Biochemist: The target is a DUF6950 domain-containing protein: MDIKGFLSLPHRFRWGGVGGDDCKTFPATWMQYAIGIDPAAGLRGTYSTRAGAHAILDTAGGSLAFMSGKLAPHGCRRVDAPQDGDIGLVRMLAGETYGEVRLTEVGAVRFGPLWASIAPRGVVACRAEAVAIWRLPS

The starting minibinder is: SDEELVILIDLVADLGDEYNAVFFINQQGEQSTRIPAKDKETAKKYEKEVKKEYPDYEYKVELDGGGWYLFIYVKKN

Predicted complex (target, then binder):
Amino acid sequence: MDIKGFLSLPHRFRWGGVGGDDCKTFPATWMQYAIGIDPAAGLRGTYSTRAGAHAILDTAGGSLAFMSGKLAPHGCRRVDAPQDGDIGLVRMLAGETYGEVRLTEVGAVRFGPLWASIAPRGVVACRAEAVAIWRLPS
Amino acid sequence: SDEELVILIDLVADLGDEYNAVFFINQQGEQSTRIPAKDKETAKKYEKEVKKEYPDYEYKVELDGGGWYLFIYVKKN
């Protein structure tokens, strides 16, 4: 499994994760690349806007509940310390302008000391506080 | 390339929280270390500061998506 190869692919931002990814489907696309399972398969294309994505999260009871519900059925397990290729729910700075940047919970993939996610203008990776970490089944 | 990716990620770790640096891949697949700035003048100030310690990179100050940034690229020949 090659996380470097994955990150080098031409990723595009799209709400709903069809022909691209948002920050919730991006880790699912990694899982599909790595082990051939897409935990977001039933979700892709059921929404196409930020508001639609938020509604999905609200119905699930928040980002942690949402990700747990998508990952656990496929054998992903919670871990305390990250390793390359782990999926995380992490807090990253997000915003349109410098003064409006704030910490936001996003789905991400671990590489080295960084968490990588997707934003409207491209893939962003940085150090970030992890709310939860999942390891893919071996 | 994989080598450029590692170099730029290591640079993010070196610049750390002081500059809020991130690794960034744009829609064309170009890899950079990116530093946000409140305005163009601040981005140019950051360029001068960072270039003193890290002279062997390419630097570009640009407005992207409504925000000013210093972009740092691995030099290509």
């Amino acid at each position: 499994m090659d996380i470097k190869g994955f990150l080098s692919l031409p990723h595009r931002f799209r709400w709903g994760g069809v022909g691209g990814d948002d920050c919730k489907t991006f880790p699912a696309t990694w899982m599909q690349y790595a082990i051939g399972i897409d935990p977001a398969a039933g979700l892709r294309g059921t929404y196409s806007t930020r508001a639609g994505a938020h509604a999905i999260l609200d119905t699930a009871g928040g980002s942690l509940a949402f990700m747990s519900g998508k990952l656990a059925p496929h054998g992903c397990r919670r871990v305390d310390a990250p390793q390359d290729g782990d999926i995380g729910l992490v807090r990253m700075l997000a915003g349109e302008t410098y003064g409006e940047v704030r910490l936001t919970e996003v789905g991400a993939v671990r590489f080295g000391p960084l968490w990588a996610s997707i934003a409207p203008r491209g893939v962003v990776a940085c150090r970030a506080e992890a709310v939860a970490i999942w390891r893919l089944p071996s | 390339s994989d080598e450029e990716l590692v170099i730029l990620i290591d640079l993010v770790a070196d610049l750390g929280d002081e500059y809020n640096a991130v690794f960034f891949i744009n829609q064309q697949g170009e890899q950079s270390t990116r530093i946000p700035a409140k305005d163009k003048e601040t981005a140019k100030k950051y360029e001068k500061e960072v270039k003193k310690e890290y002279p062997d990179y390419e630097y570009k100050v640009e407005l992207d998506g409504g925000g000013w940034y210093l972009f740092i690229y691995v030099k290509k020949n």

All structures and effects on binding here are computed, not measured.

The first substitution is K to E at position 38, where the binder's loop lysine rests against target Y98. Is it affinity-enhancing, affinity-reducing or neutral?

Structural biologist: Neutral, by prediction, so the starting design remains the incumbent. E38 still lies against target Y98, suggesting that this contact accepts either charge.

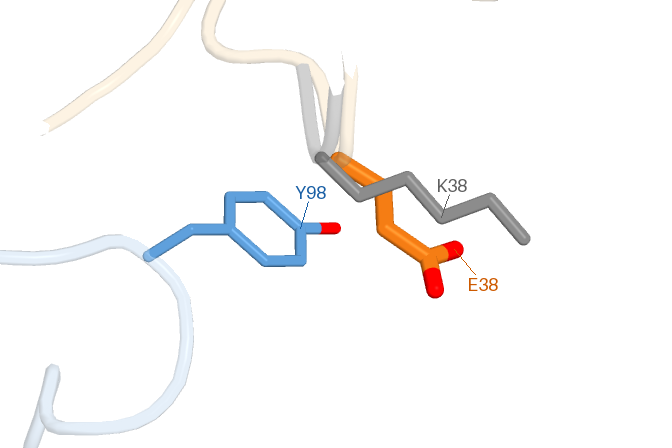
K to E at position 38 beside target Y98, with the old side chain gray, the new one orange and target residues blue. Throughout, dashed lines are the polar contacts of just the one model drawn; the text counts only contacts that most of the models share.

Biochemist: With K to W at position 38, replacing that same lysine, does binding go down?

Structural biologist: Yes, predicted binding falls. W38 finds no stable contact, and binder D64 stops packing against target R121. The bulky ring probably cannot settle where a flexible chain does.

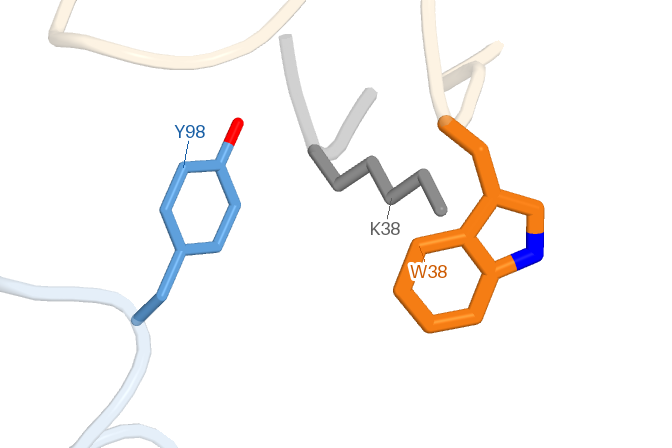
K to W at position 38, with target Y98.

Biochemist: Binder D64, in the third strand, forms a salt bridge with target R121. Is D to Y at position 64 deleterious?

Structural biologist: No, it is predicted to be neutral and is not kept. Y64 leans on target R121, and that packing may offset the lost salt bridge.

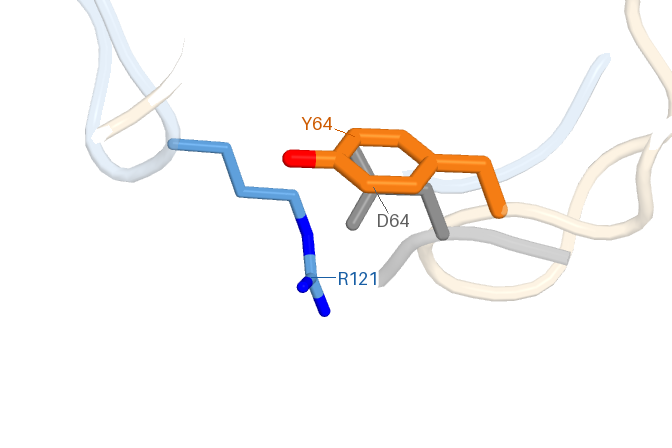
D to Y at position 64, with target R121.

Biochemist: In the binder's first strand, V22 touches target V124 and C126. What does V to W at position 22 do to the interaction?

Structural biologist: It loosens the modelled interaction. W22 retains target C126 but loses V124, perhaps because tryptophan is too large to sit close along the target strand.

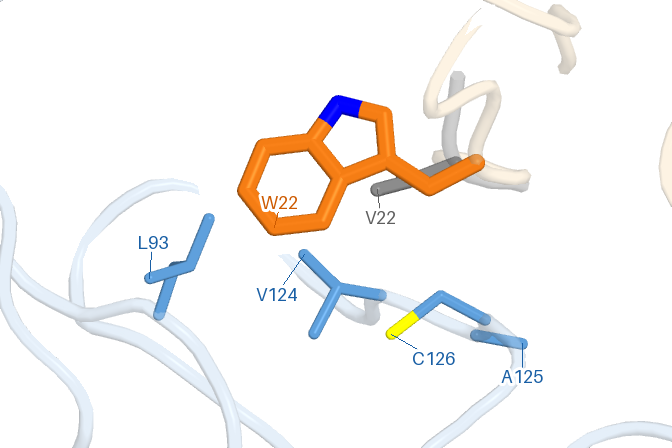
V to W at position 22, with target L93, V124, A125 and C126.

Biochemist: On the same strand, binder F24 covers target R121, G122 and V124. Which way does binding move with F to N at position 24?

Structural biologist: Sharply downward, in the prediction. N24 only grazes that stretch. A small polar amide apparently cannot replace the ring's broad nonpolar surface.

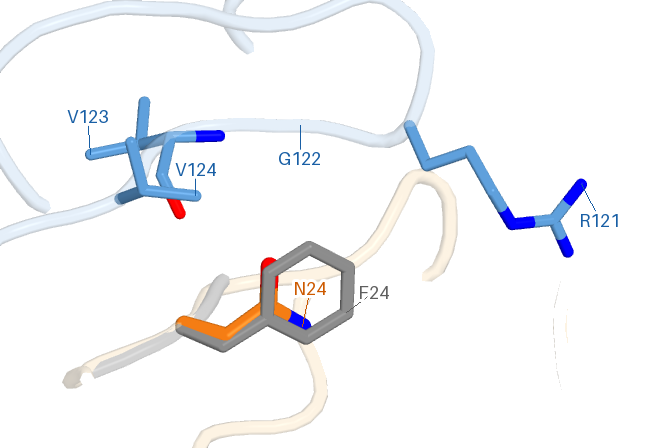
F to N at position 24, with target R121, G122, V123 and V124.

Biochemist: Binder A21, in a loop, just brushes target C126. How would you classify A to E at position 21?

Structural biologist: As strongly affinity-reducing, by prediction. The complex cannot be modelled with confidence, so contacts offer no explanation. There may be little room to accommodate a larger, charged residue.

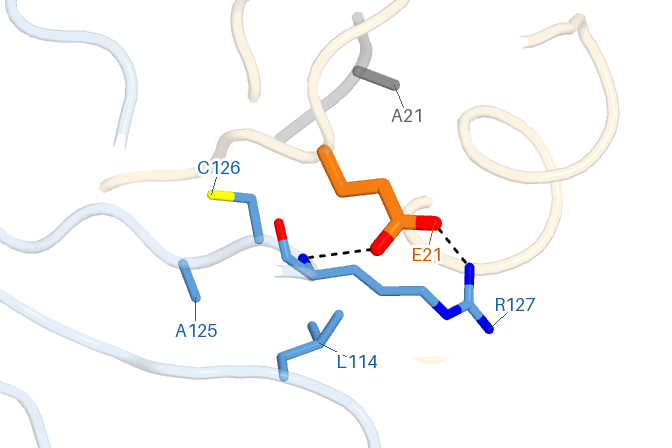
A to E at position 21, with target L114, A125, C126 and R127.

Biochemist: In the binder's first helix, L5 sits against target F111. After L to M at position 5, does binding drop?

Structural biologist: No, predicted binding rises instead, and this variant becomes the incumbent. M5 keeps target F111 and adds K4 and L7. Its longer, unbranched chain probably reaches the target helix more easily.

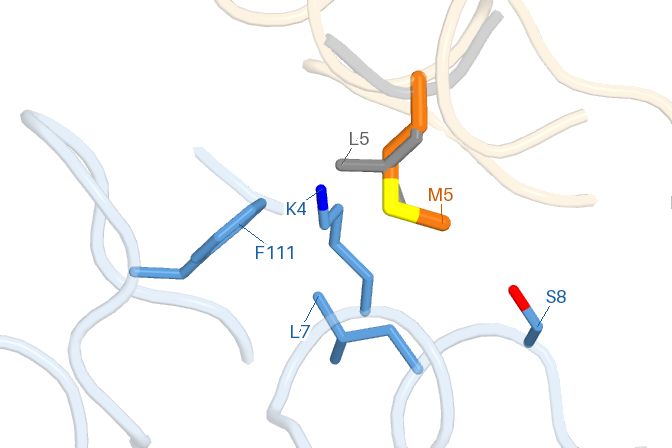
L to M at position 5, with target K4, L7, S8 and F111.

Biochemist: In this incumbent, binder V22 contacts target C126. Is V to L at position 22 harmful?

Structural biologist: No, the computed effect is neutral, and valine stays. L22 trades target C126 for V124, which looks like an even exchange of hydrophobic contact.

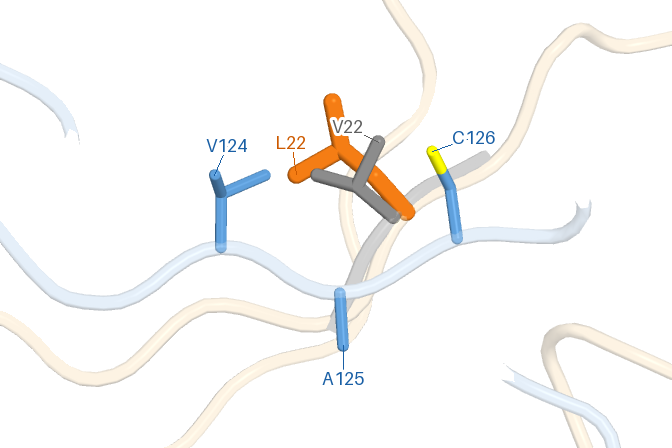
V to L at position 22, with target V124, A125 and C126.

Biochemist: Binder N26, on the first strand, hardly reaches target R121. Say what N to E at position 26 does to the interaction.

Structural biologist: It is predicted to loosen it greatly. E26 still only skims target R121, forming no salt bridge. Although binder D2 gains a hydrogen bond to target S8, binder M5, I9 and I25 lose target F111, P113 and L7, respectively. The substitution may shift how the whole binder sits.

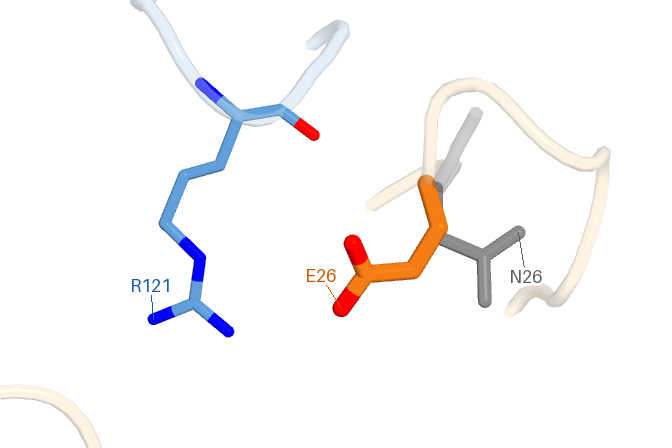
N to E at position 26, with target R121.

Biochemist: On the binder's helix, I9 meets target F111, P113 and L114. For I to R at position 9, what is the direction of any change?

Structural biologist: Upward: predicted binding improves, and R9 joins M5 in the incumbent. Arginine keeps those contacts and adds target G112, while binder F23 gains target F111. Its long hydrocarbon stem probably does the work, since no salt bridge appears.

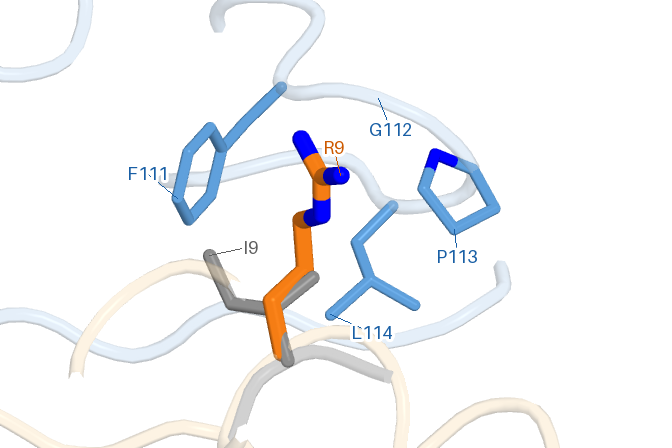
I to R at position 9, with target F111, G112, P113 and L114.

Biochemist: Binder I25 touches target L7 and V123, and shares a backbone hydrogen bond with the latter. How does I to F at position 25 classify?

Structural biologist: Affinity-reducing, according to the prediction. F25 keeps the hydrogen bond but packs against target S8 instead, and binder Q27 loses its backbone hydrogen bond to target R12. The ring seems a poor match for the space isoleucine fills.

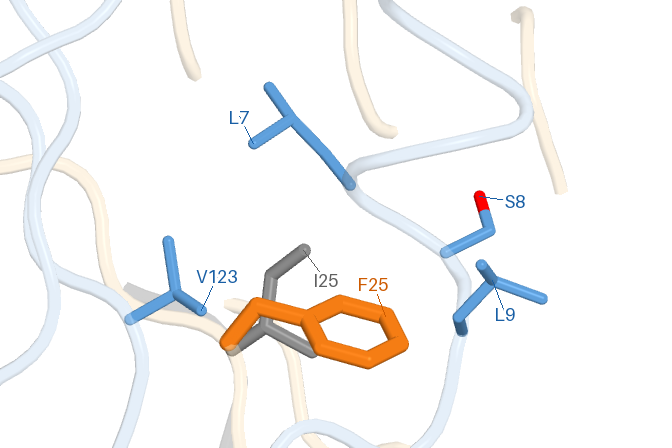
I to F at position 25, with target L7, S8, L9 and V123.

Biochemist: The binder's helical V12 rests on target L114. Does binding fall after V to A at position 12?

Structural biologist: No, it is expected to stay level, and the incumbent stands. A12 scarcely reaches target L114, so that contact may contribute little.

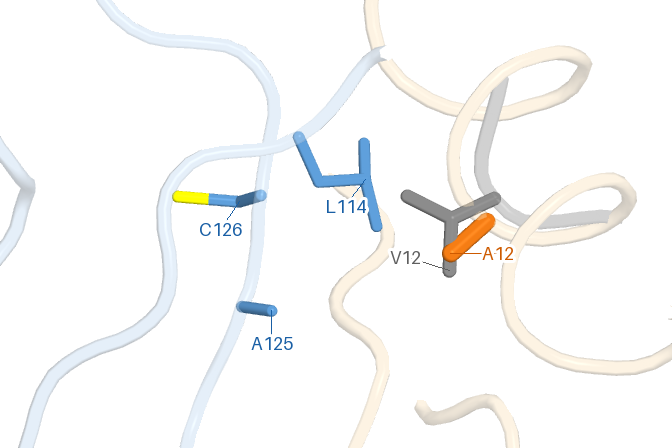
V to A at position 12, with target L114, A125 and C126.

Biochemist: Binder Q31, in the second strand, has no lasting contact with the target. Is Q to V at position 31 deleterious?

Structural biologist: No, it is neutral in the prediction, and glutamine stays. V31 does not engage the target either, which probably explains the indifference despite some contact changes elsewhere.

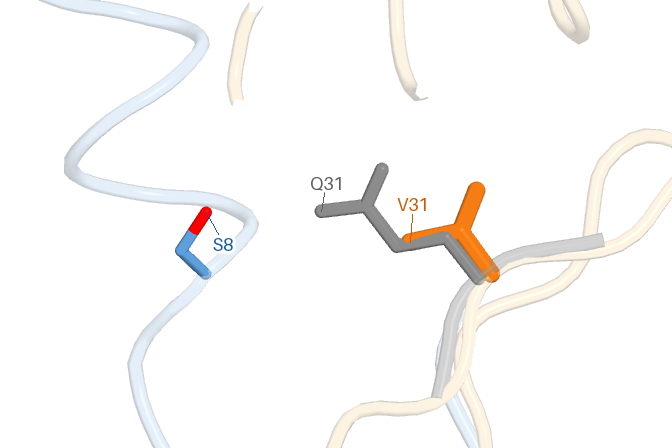
Q to V at position 31, with target S8.

Biochemist: Binder R9 lies along target F111 through L114. What does R to E at position 9 do to the interaction?

Structural biologist: It weakens the computed interaction. E9 holds target P113 and L114 but loses F111 and G112, and binder A13 leaves target P113. Glutamate offers less nonpolar surface than arginine or isoleucine, a plausible cause, though its negative charge may also matter.

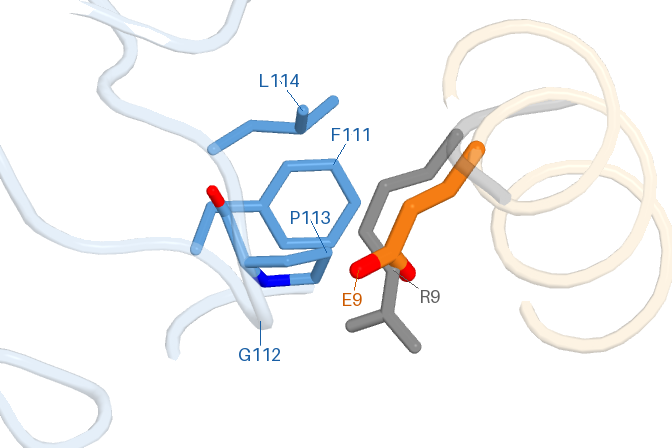
R to E at position 9, with target F111, G112, P113 and L114.

Biochemist: Binder M5 now touches target K4 and F111. Which way does binding go with M to Y at position 5?

Structural biologist: Downward: predicted binding deteriorates greatly. Y5 keeps both contacts, adds target L7 and hydrogen-bonds to the backbone of target K4. However, binder D2 and A13 lose their packing on target K4 and P113, and binder Q27 loses its hydrogen bond to target R12. The rigid ring may gain locally by displacing the binder elsewhere.

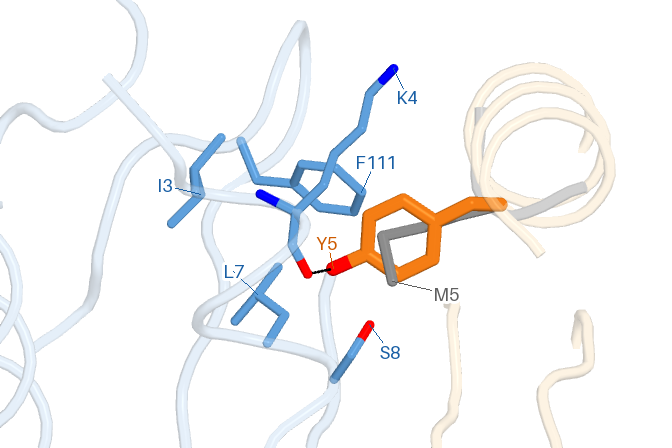
M to Y at position 5, with target I3, K4, L7, S8 and F111.

Biochemist: Binder A13, in the helix, contacts target P113. Is A to Y at position 13 enhancing, reducing or neutral for affinity?

Structural biologist: Neutral, as computed, so alanine stays. Y13 keeps target P113 and reaches R127, but this extra contact may be too peripheral to matter.

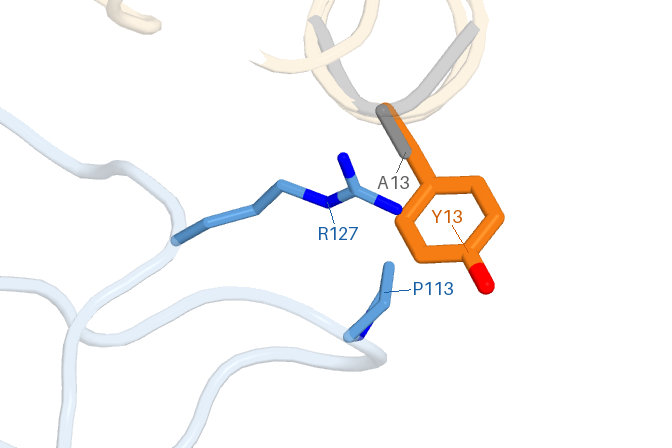
A to Y at position 13, with target P113 and R127.

Biochemist: Which variant ranks best overall?

Structural biologist: The one carrying L to M at position 5 and I to R at position 9. It is predicted to bind far better than the start, with a confidently modelled interface.

Its sequence is: SDEEMVILRDLVADLGDEYNAVFFINQQGEQSTRIPAKDKETAKKYEKEVKKEYPDYEYKVELDGGGWYLFIYVKKN

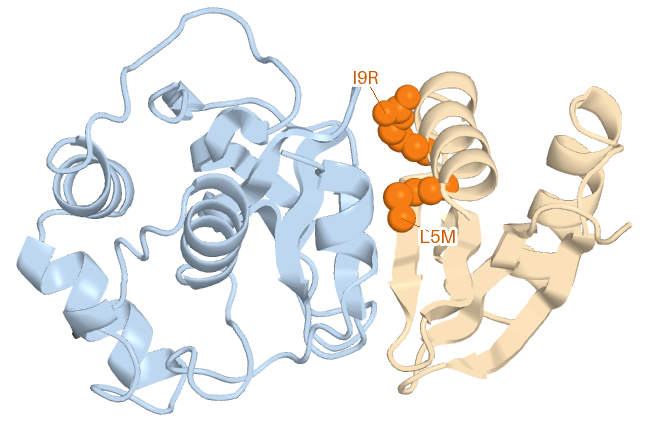
The final complex, with the target pale blue, the binder pale orange and the substituted binder side chains M5 and R9 as orange spheres.

Biochemist: What does this target want from a binder?

Structural biologist: The predictions favor a strand that pairs with the target's own, with binder F23 and I25 making backbone hydrogen bonds to target A125 and V123. Its side chains do best when hydrophobic and suitably sized: valine or leucine at 22, phenylalanine at 24 and isoleucine at 25. On the binder's helix, they favor long, flexible chains, with methionine at 5 spanning target K4 and F111, and arginine at 9 along target F111 through L114.

They disfavor aromatic bulk at binder positions 5, 22, 25 and 38, asparagine at 24, and glutamate at 9, 21 and 26. Binder positions 12, 13, 31 and 64 tolerate the substitutions tried, without predicted gain. Added contacts alone do not ensure better predicted binding, so the favored side chains are those that extend the packing while leaving helix and strand seated together.